The target is a phage major capsid protein from Candidatus Accumulibacter, possibly a single domain of it: MSKHLCELQARKTTLVKEARSLTDPAASKKRDLTDEEVSAFDALRTRIDASSVAIGREAALIADENR

The starting antibody Fv, numbered sequentially along each chain, is: VH: EVKLEESGAELVRPGASVTLSCAASGYTFTDYSIHWVKQPPVGGLEWIGTLNTGNGDTAYNQNFKGRATLTADKSSSTAYMELRSLTSEDSAVYYCTRGPRGGGRILSLSSLDYWGQGTSVTVSS VL: DIQMTQSPSSLSASLGGKVTITCQSSQDVGKMVGWYQHKPGKGPRLLIHYASKLGPDIPSRFSGSGSGRDYSFSISNLEPEDTATYYCLQLLLEQATFGAGTKLELK

Modelled complex:
Amino acid sequence: MSKHLCELQARKTTLVKEARSLTDPAASKKRDLTDEEVSAFDALRTRIDASSVAIGREAALIADENR
Amino acid sequence: EVKLEESGAELVRPGASVTLSCAASGYTFTDYSIHWVKQPPVGGLEWIGTLNTGNGDTAYNQNFKGRATLTADKSSSTAYMELRSLTSEDSAVYYCTRGPRGGGRILSLSSLDYWGQGTSVTVSS
Amino acid sequence: DIQMTQSPSSLSASLGGKVTITCQSSQDVGKMVGWYQHKPGKGPRLLIHYASKLGPDIPSRFSGSGSGRDYSFSISNLEPEDTATYYCLQLLLEQATFGAGTKLELK
């Protein structure tokens, strides 16, 4: 029931934490991201966006089932 | 010199658990992740999961979630993988390897640069 | 999950020749692709990372390229020691997927 939604939300939280692990050190040292850091961040952003879509779909299905 | 030294071969029965170790030396253990990889006797390499040695966070291949547990002991710079509920399909060589982590000291975010020698696990009925 | 489709599954080539192996990811992986050599009885060896950068102490006859979903790996001036299985790997921090591998034999 909500277990699948919780798993999807936990995965999104992990992806956001990984993205922060790239940007926070650079911001702390007031430097630009390297090319690899930009590429990794952009890939994480894509996966975060896909995760948000999956969460929305599951939440909508749960709402439909509860009618 | 970066070294990852894995524990010795294991012969176990179906249904049992095994814990493999990976002792790291020659670098700051908490600056890198440790990944585990399966080489079955037939077929290709399969990624099992990763451990962020700095904060203990883990992520797993869905095929191993619930059966594999990755841990580390910072004081001994040693990573561990426990694999539970073994079947003959788990007979394989298991590697540990060093990978990147965010916020760590790494030259590449896309590389597993040093590898252990592998631990052979044989599950016999 | 990200899938990595590696081609071909096996190939034979002549000494001194050149081979090319490809990987296609199921989604854009931002050049977060490495290439590995695996010989029986040994751990895998990193050859290429970030799609095109040589690993440490790797000869320049190994090369990689690609972006988005399409990645290539080549070995030129083939030597007998190049007989091995080669893997692409997509790696982004807490996620990784190997291709199925390519077995290379020298004739």

The structures and binding changes for every variant are computed predictions, not measurements.

Light Gly30 to His gets a predicted call of much better. Glycine in this CDR-L1 position only grazes target Ser39, whereas histidine packs against Ser39, Asp42 and Ala43, probably filling unused space along the helix. Light Met32 also gains contact with target Ser39, while heavy Leu109 loses contact with target Leu22. This design becomes the current lead.

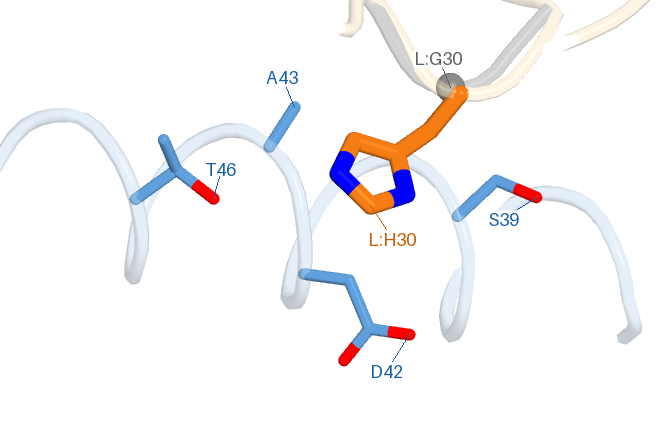
Light Gly30 to His beside target Ser39, Asp42 and Ala43, with the old side chain gray, the new one orange and target residues blue. These views use one predicted model apiece and draw its polar contacts as dashes; some don't hold up in repeat predictions, and the text doesn't count them.

Heavy Asp57 to Tyr with heavy Leu107 to Lys is likely a major setback. Asp57 in CDR-H2 forms a salt bridge with target Lys17, and Leu107 in CDR-H3 brushes target Glu36. The variant has no reliable modelled pose. Losing the charge pair is a plausible cause, but the two substitutions cannot be judged separately, and neither is kept.

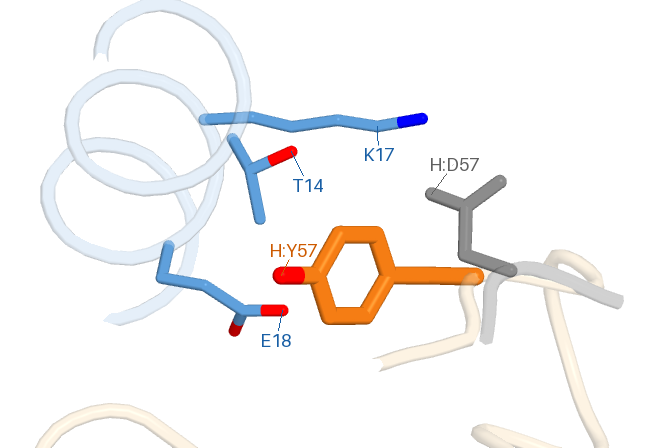
Heavy Asp57 to Tyr, laid onto the earlier pose, near target Thr14, Lys17 and Glu18.

The binder with light Leu92 to Met is expected to bind far less avidly than the current lead. Leucine in CDR-L3 sits against target Ala40, Ala43, Leu44 and Arg47, and methionine keeps these contacts except Ala40. Light Gln95 gains packing on target Arg47, but light Ile2 loses it, and the backbone hydrogen bond from heavy Gly103 to target Ser21 disappears. Branched leucine seems to fit this largely nonpolar patch better than a flexible, linear chain, and it stays.

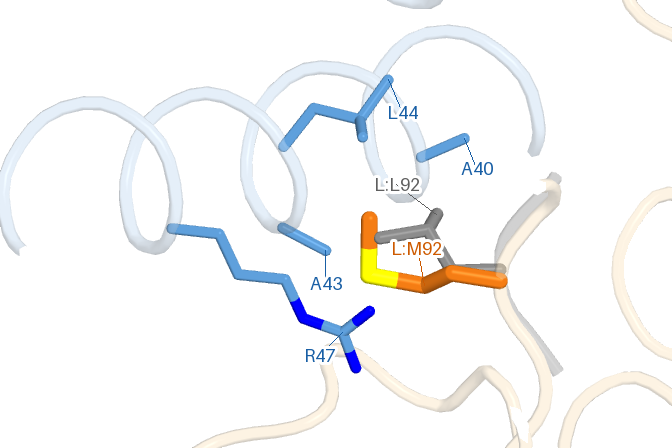
Light Leu92 to Met among target Ala40, Ala43, Leu44 and Arg47.

In the modelling, heavy Ser108 to Thr with heavy Leu109 to Gln appears to compromise binding severely. Within CDR-H3, Ser108 only skims target Glu36, while Leu109 packs on Glu36 and Glu37 and hydrogen-bonds to Glu36 through its backbone. No dependable pose emerges. Polar glutamine may pack poorly there, or threonine's branch may disturb the loop; both are discarded.

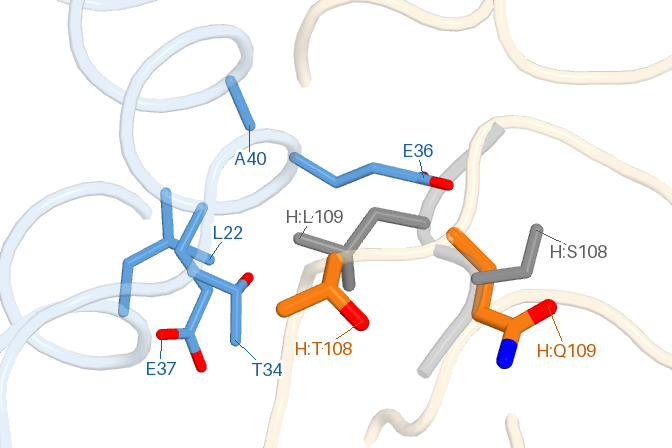
Heavy Ser108 to Thr and Leu109 to Gln, laid onto the earlier pose, near target Leu22, Glu36 and Glu37.

By the model's reckoning, the variant combining heavy Ser108 to Tyr and light Leu93 to Tyr is a far weaker binder than the current lead. The serine lies at the edge of target Glu36, and the CDR-L3 leucine packs on target Glu18 and Leu22. With both tyrosines, the complex cannot be placed with confidence. Either ring could crowd the interface, and the pair is rejected.

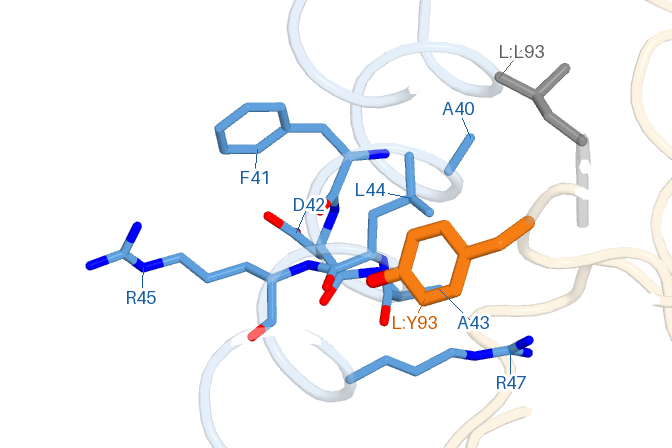
Light Leu93 to Tyr, laid onto the earlier pose, near target Ala43, Leu44 and Arg47.

The light His49 to Phe variant is one to drop, with much worse predicted binding. This framework histidine makes only a glancing contact with target Glu36, yet phenylalanine leaves the pose uncertain. So small a contact does not explain the loss, although histidine's polarity may matter beside an acid or in supporting nearby loops.

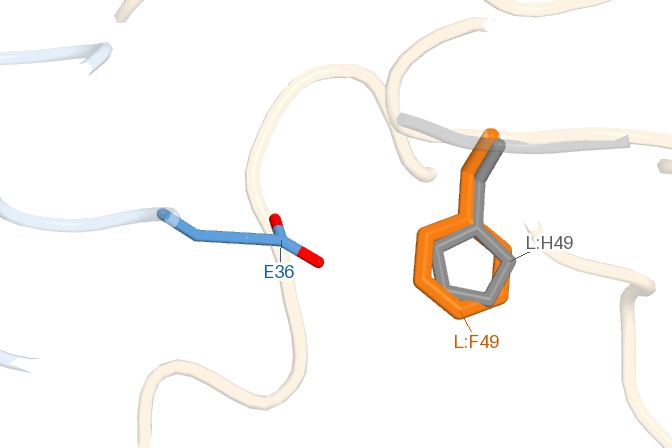
Light His49 to Phe, laid onto the earlier pose, near target Glu36.

For light Tyr50 to Ser with light Gln90 to Asp, the predicted call is worse. Tyr50 in CDR-L2 packs on target Glu36 and Ser39 and hydrogen-bonds to Ser39 and the Asp35 backbone; serine makes no lasting contact. In CDR-L3, Asp90 turns glutamine's hydrogen bond with target Arg47 into a salt bridge. Light His30 trades its packing on target Ser39 for a hydrogen bond to the Asp42 backbone. The lost ring may outweigh the new charge pair, though neither substitution is isolated here. The current lead stands.

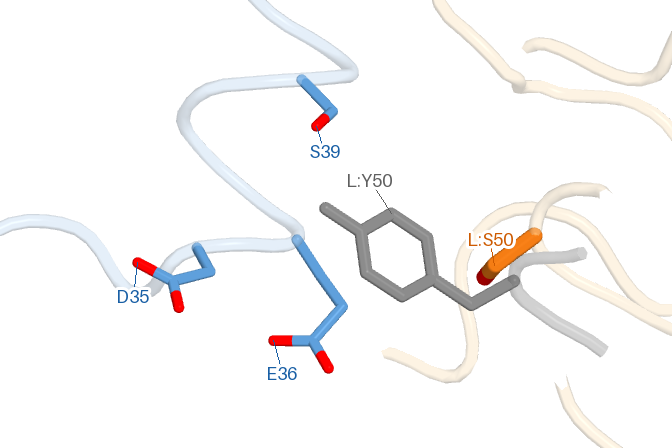
Light Tyr50 to Ser beside target Asp35, Glu36 and Ser39.

Light Met32 to Trp is likely a large step backward. The CDR-L1 methionine lies against target Ser39 and Ala40, and tryptophan yields no trustworthy pose. Such small target residues let the binder approach closely, probably leaving too little room for a rigid indole. Methionine is retained.

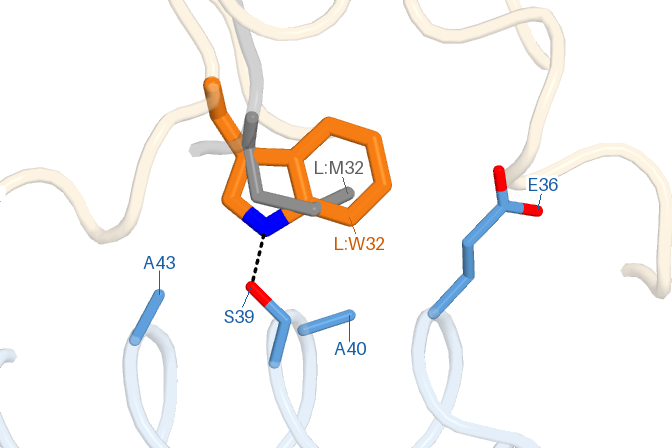
Light Met32 to Trp near target Glu36, Ser39, Ala40 and Ala43.

The binder with light Glu94 to Ser should, by prediction, bind more avidly than the current lead. The CDR-L3 glutamate forms a salt bridge with target Arg47 but also presses against target Glu18, a like charge. Serine gives up the bridge and hydrogen-bonds to Glu18 through both side chain and backbone, while light Gln95 gains packing on target Arg47. Replacing repulsion with hydrogen bonds plausibly explains the gain, and this design becomes the current lead.

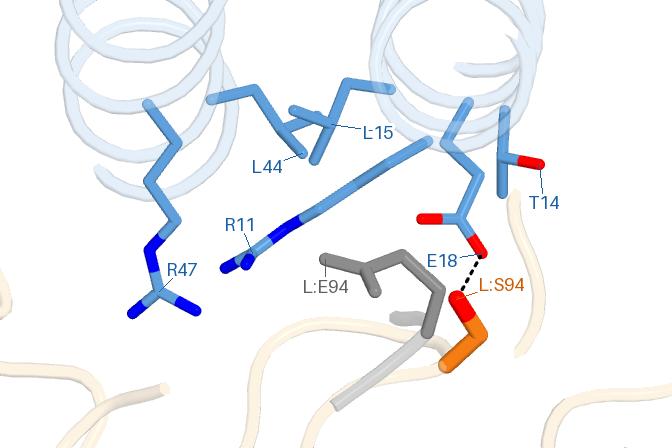
Light Glu94 to Ser near target Leu15, Glu18, Leu44 and Arg47.

As computed, heavy Leu107 to Ile appears to be neutral. Both isomers merely brush target Glu36, so the position of the branch seems to matter little. Neighboring heavy Ile106 picks up packing on target Glu37 without evident benefit, and the substitution is not carried forward.

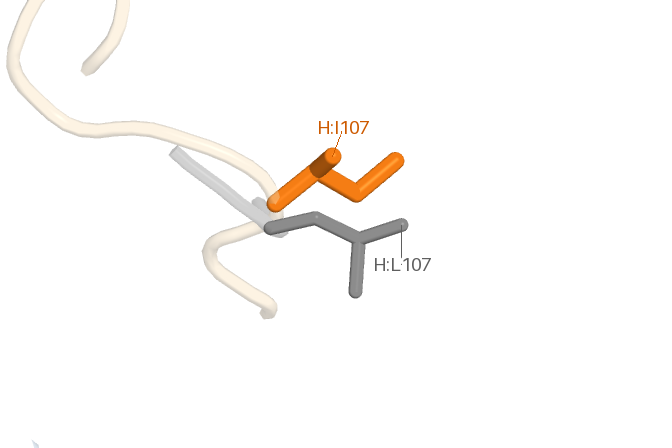
Heavy Leu107 to Ile, with no target residue close enough to be drawn.

The model rates the variant with heavy Arg105 to Gly and heavy Ile106 to Pro a much weaker binder than the current lead. Neither CDR-H3 position holds a steady target contact before or after, so direct contacts do not explain the result. The pose shifts, however, suggesting that flexible glycine, constrained proline or the two together reshape the loop. This design is set aside.

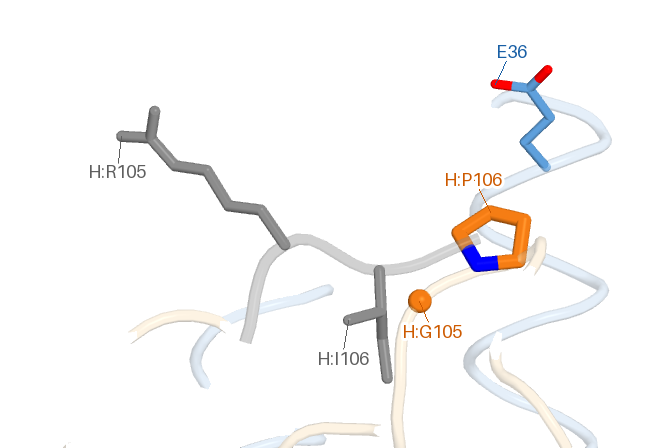
Heavy Arg105 to Gly and Ile106 to Pro near target Glu36, with the old binder laid onto the new pose.

The light Leu93 to His variant is a drop, predicted to bind far worse. Leucine packs on target Glu18 in the current lead, and histidine gives no convincing pose. Although histidine can hydrogen-bond to glutamate, this site appears to favor an aliphatic side chain over a flat, polar ring.

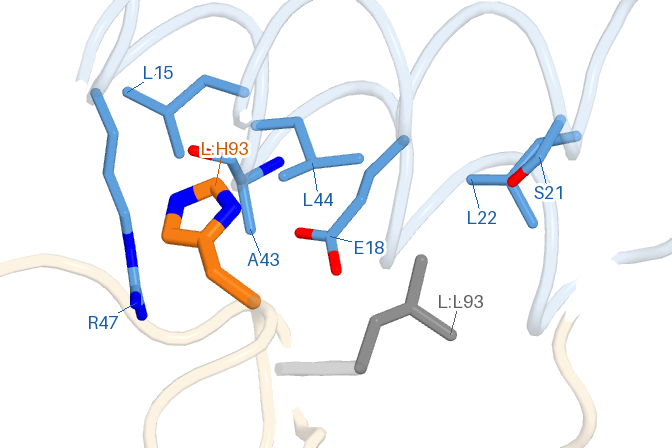
Light Leu93 to His, laid onto the earlier pose, near target Leu15, Glu18 and Leu22.

Light Gln90 to Trp draws a predicted call of no real difference. Glutamine's hydrogen bond to target Arg47 gives way to a faint contact, and light Leu92 and Gln95 stop packing on that arginine. The hydrogen bond therefore looks dispensable, but tryptophan brings no advantage and Gln90 stays.

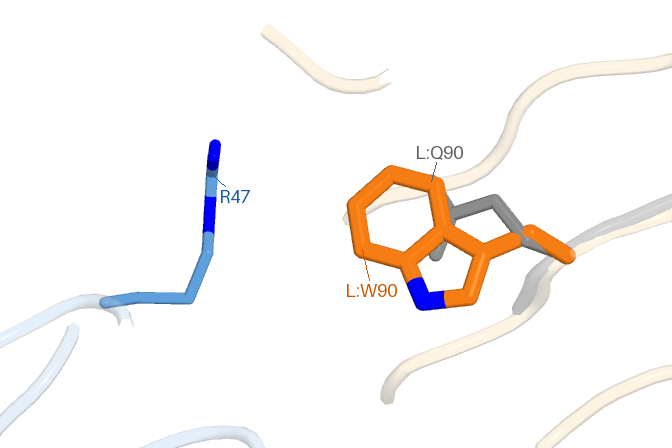
Light Gln90 to Trp beside target Arg47.

Light Tyr50 to Phe is likely a wash. Removing the hydroxyl removes the hydrogen bonds to target Ser39 and the Asp35 backbone, while the ring packs on Asp35, Glu36 and Ser39. Together with the earlier design containing light Ser50, this suggests that ring packing matters more than the hydroxyl. The current lead keeps tyrosine.

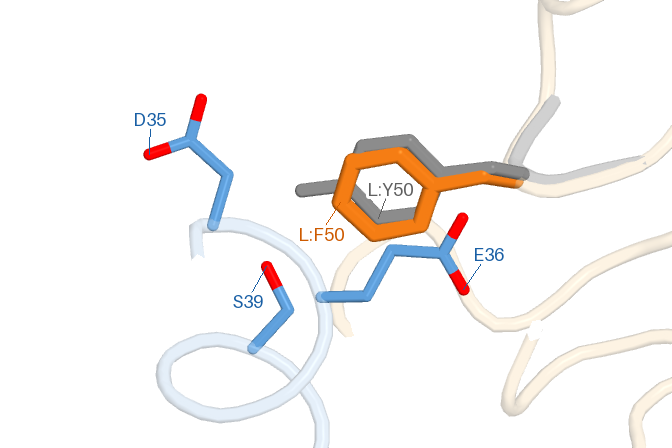
Light Tyr50 to Phe beside target Asp35, Glu36 and Ser39.

The binder with light Val29 to Trp is expected to bind about as avidly as the current lead. Either residue at this CDR-L1 position only grazes target Arg47. That arginine gains a hydrogen bond from light Gln27, but loses the one from light Gln90 and its packing with light Ile2 and Gln95. It seems able to exchange partners at little cost, and valine remains.

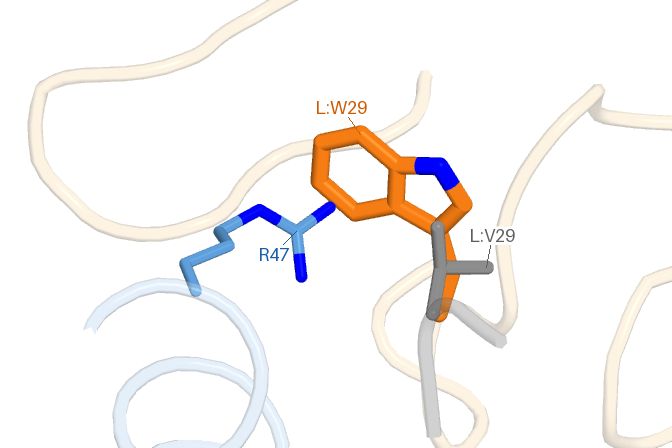
Light Val29 to Trp near target Arg47.

In the predictions, light Leu93 to Tyr on its own appears to compromise binding badly. Leucine's packing on target Glu18 gives way to an unreliable pose, as it does with histidine. Tyrosine could thus account for the earlier paired loss without help from heavy Tyr108. Rings seem to fit this site poorly, and leucine stays.

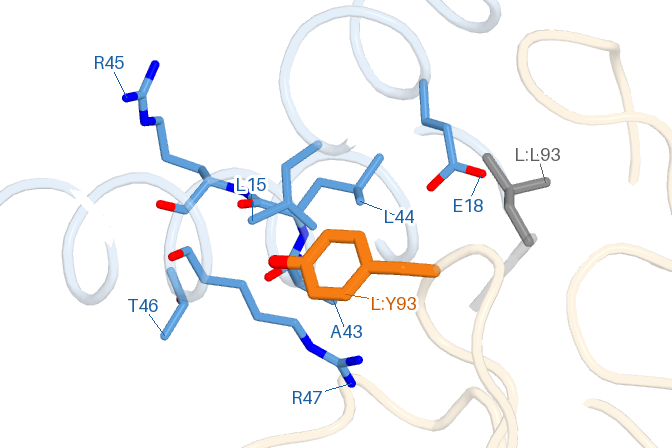
Light Leu93 to Tyr, laid onto the earlier pose, near target Leu15, Glu18 and Leu44.

By the model's estimate, the variant with light Leu92 to Tyr and light Ser94 to Thr is a far weaker binder than the current lead. It alters both the packing on target Ala40, Ala43, Leu44 and Arg47 and the residue that hydrogen-bonds to target Glu18, and no credible pose results. Tyrosine is a suspect, since even methionine fares poorly at light position 92, but threonine may contribute. Neither is adopted.

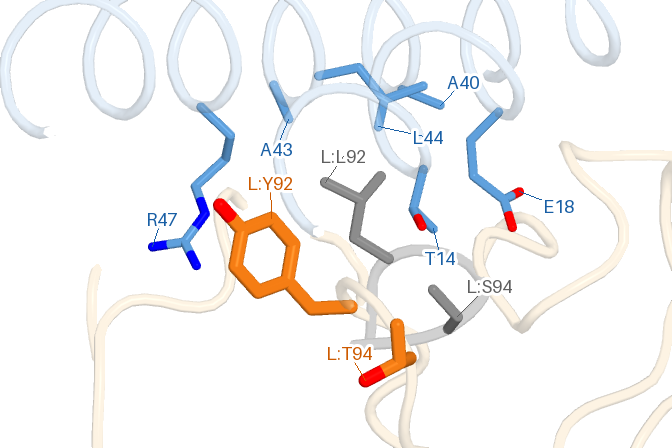
Light Leu92 to Tyr and Ser94 to Thr near target Glu18, Ala40, Ala43, Leu44 and Arg47.

The variant with heavy Arg105 to Gly and light Gln95 to Glu is a keeper, predicted to bind better. In CDR-L3, Gln95 packs on and hydrogen-bonds to target Arg47, whereas glutamate forms salt bridges with Arg11 and Arg47 and packs on Leu15. Heavy position 105 still has no steady contact, but heavy Gly104 gains a backbone hydrogen bond to target Glu37, and light Met32 gains packing on target Glu36. An acid between two arginines is an appealing explanation, though a freer CDR-H3 may share the credit. Glycine's presence here also points toward proline as the trouble in the earlier heavy Gly105 design.

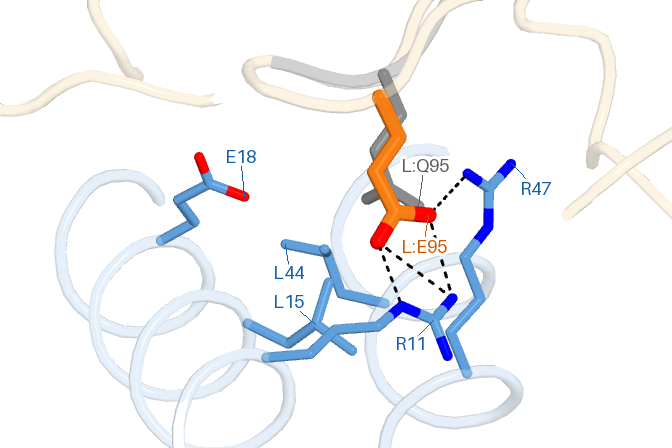
Light Gln95 to Glu near target Arg11, Leu15 and Arg47.

This design is the best overall, with a confidently modelled interface and much better predicted binding than the start. It carries light Gly30 to His, light Glu94 to Ser, light Gln95 to Glu and heavy Arg105 to Gly.

Its sequence is: VH: EVKLEESGAELVRPGASVTLSCAASGYTFTDYSIHWVKQPPVGGLEWIGTLNTGNGDTAYNQNFKGRATLTADKSSSTAYMELRSLTSEDSAVYYCTRGPRGGGGILSLSSLDYWGQGTSVTVSS VL: DIQMTQSPSSLSASLGGKVTITCQSSQDVHKMVGWYQHKPGKGPRLLIHYASKLGPDIPSRFSGSGSGRDYSFSISNLEPEDTATYYCLQLLLSEATFGAGTKLELK

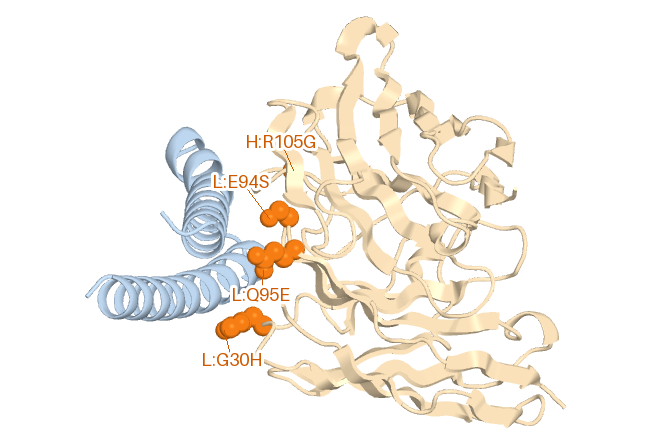
The whole final complex, with the target pale blue, the binder pale orange and side chains that differ from the start as orange spheres.

The predictions favor close, moderately sized packing against this target's helices: light His30 on target Ser39, Asp42 and Ala43, light Met32 on Ser39 and Ala40, light Leu92 on the patch around Leu44, and light Leu93 on Glu18. Around target Glu36, they favor an aromatic ring at light position 50 and retaining light His49. Heavy Leu109 and the CDR-H3 hydrogen bonds to target Ser21, Glu36 and Glu37 also look worth preserving.

The preferred charge pattern is local: a small, neutral hydrogen-bond donor at light position 94 facing target Glu18, but an acid at light position 95 between target Arg11 and Arg47. Heavy Asp57 pairs with target Lys17, although the evidence for both acids comes from paired substitutions. The predictions argue against tryptophan at light position 32, rings at light position 93, replacing light Leu92 and, less certainly, proline at heavy position 106. Added bulk at light positions 29 and 90 is tolerated but offers no predicted gain.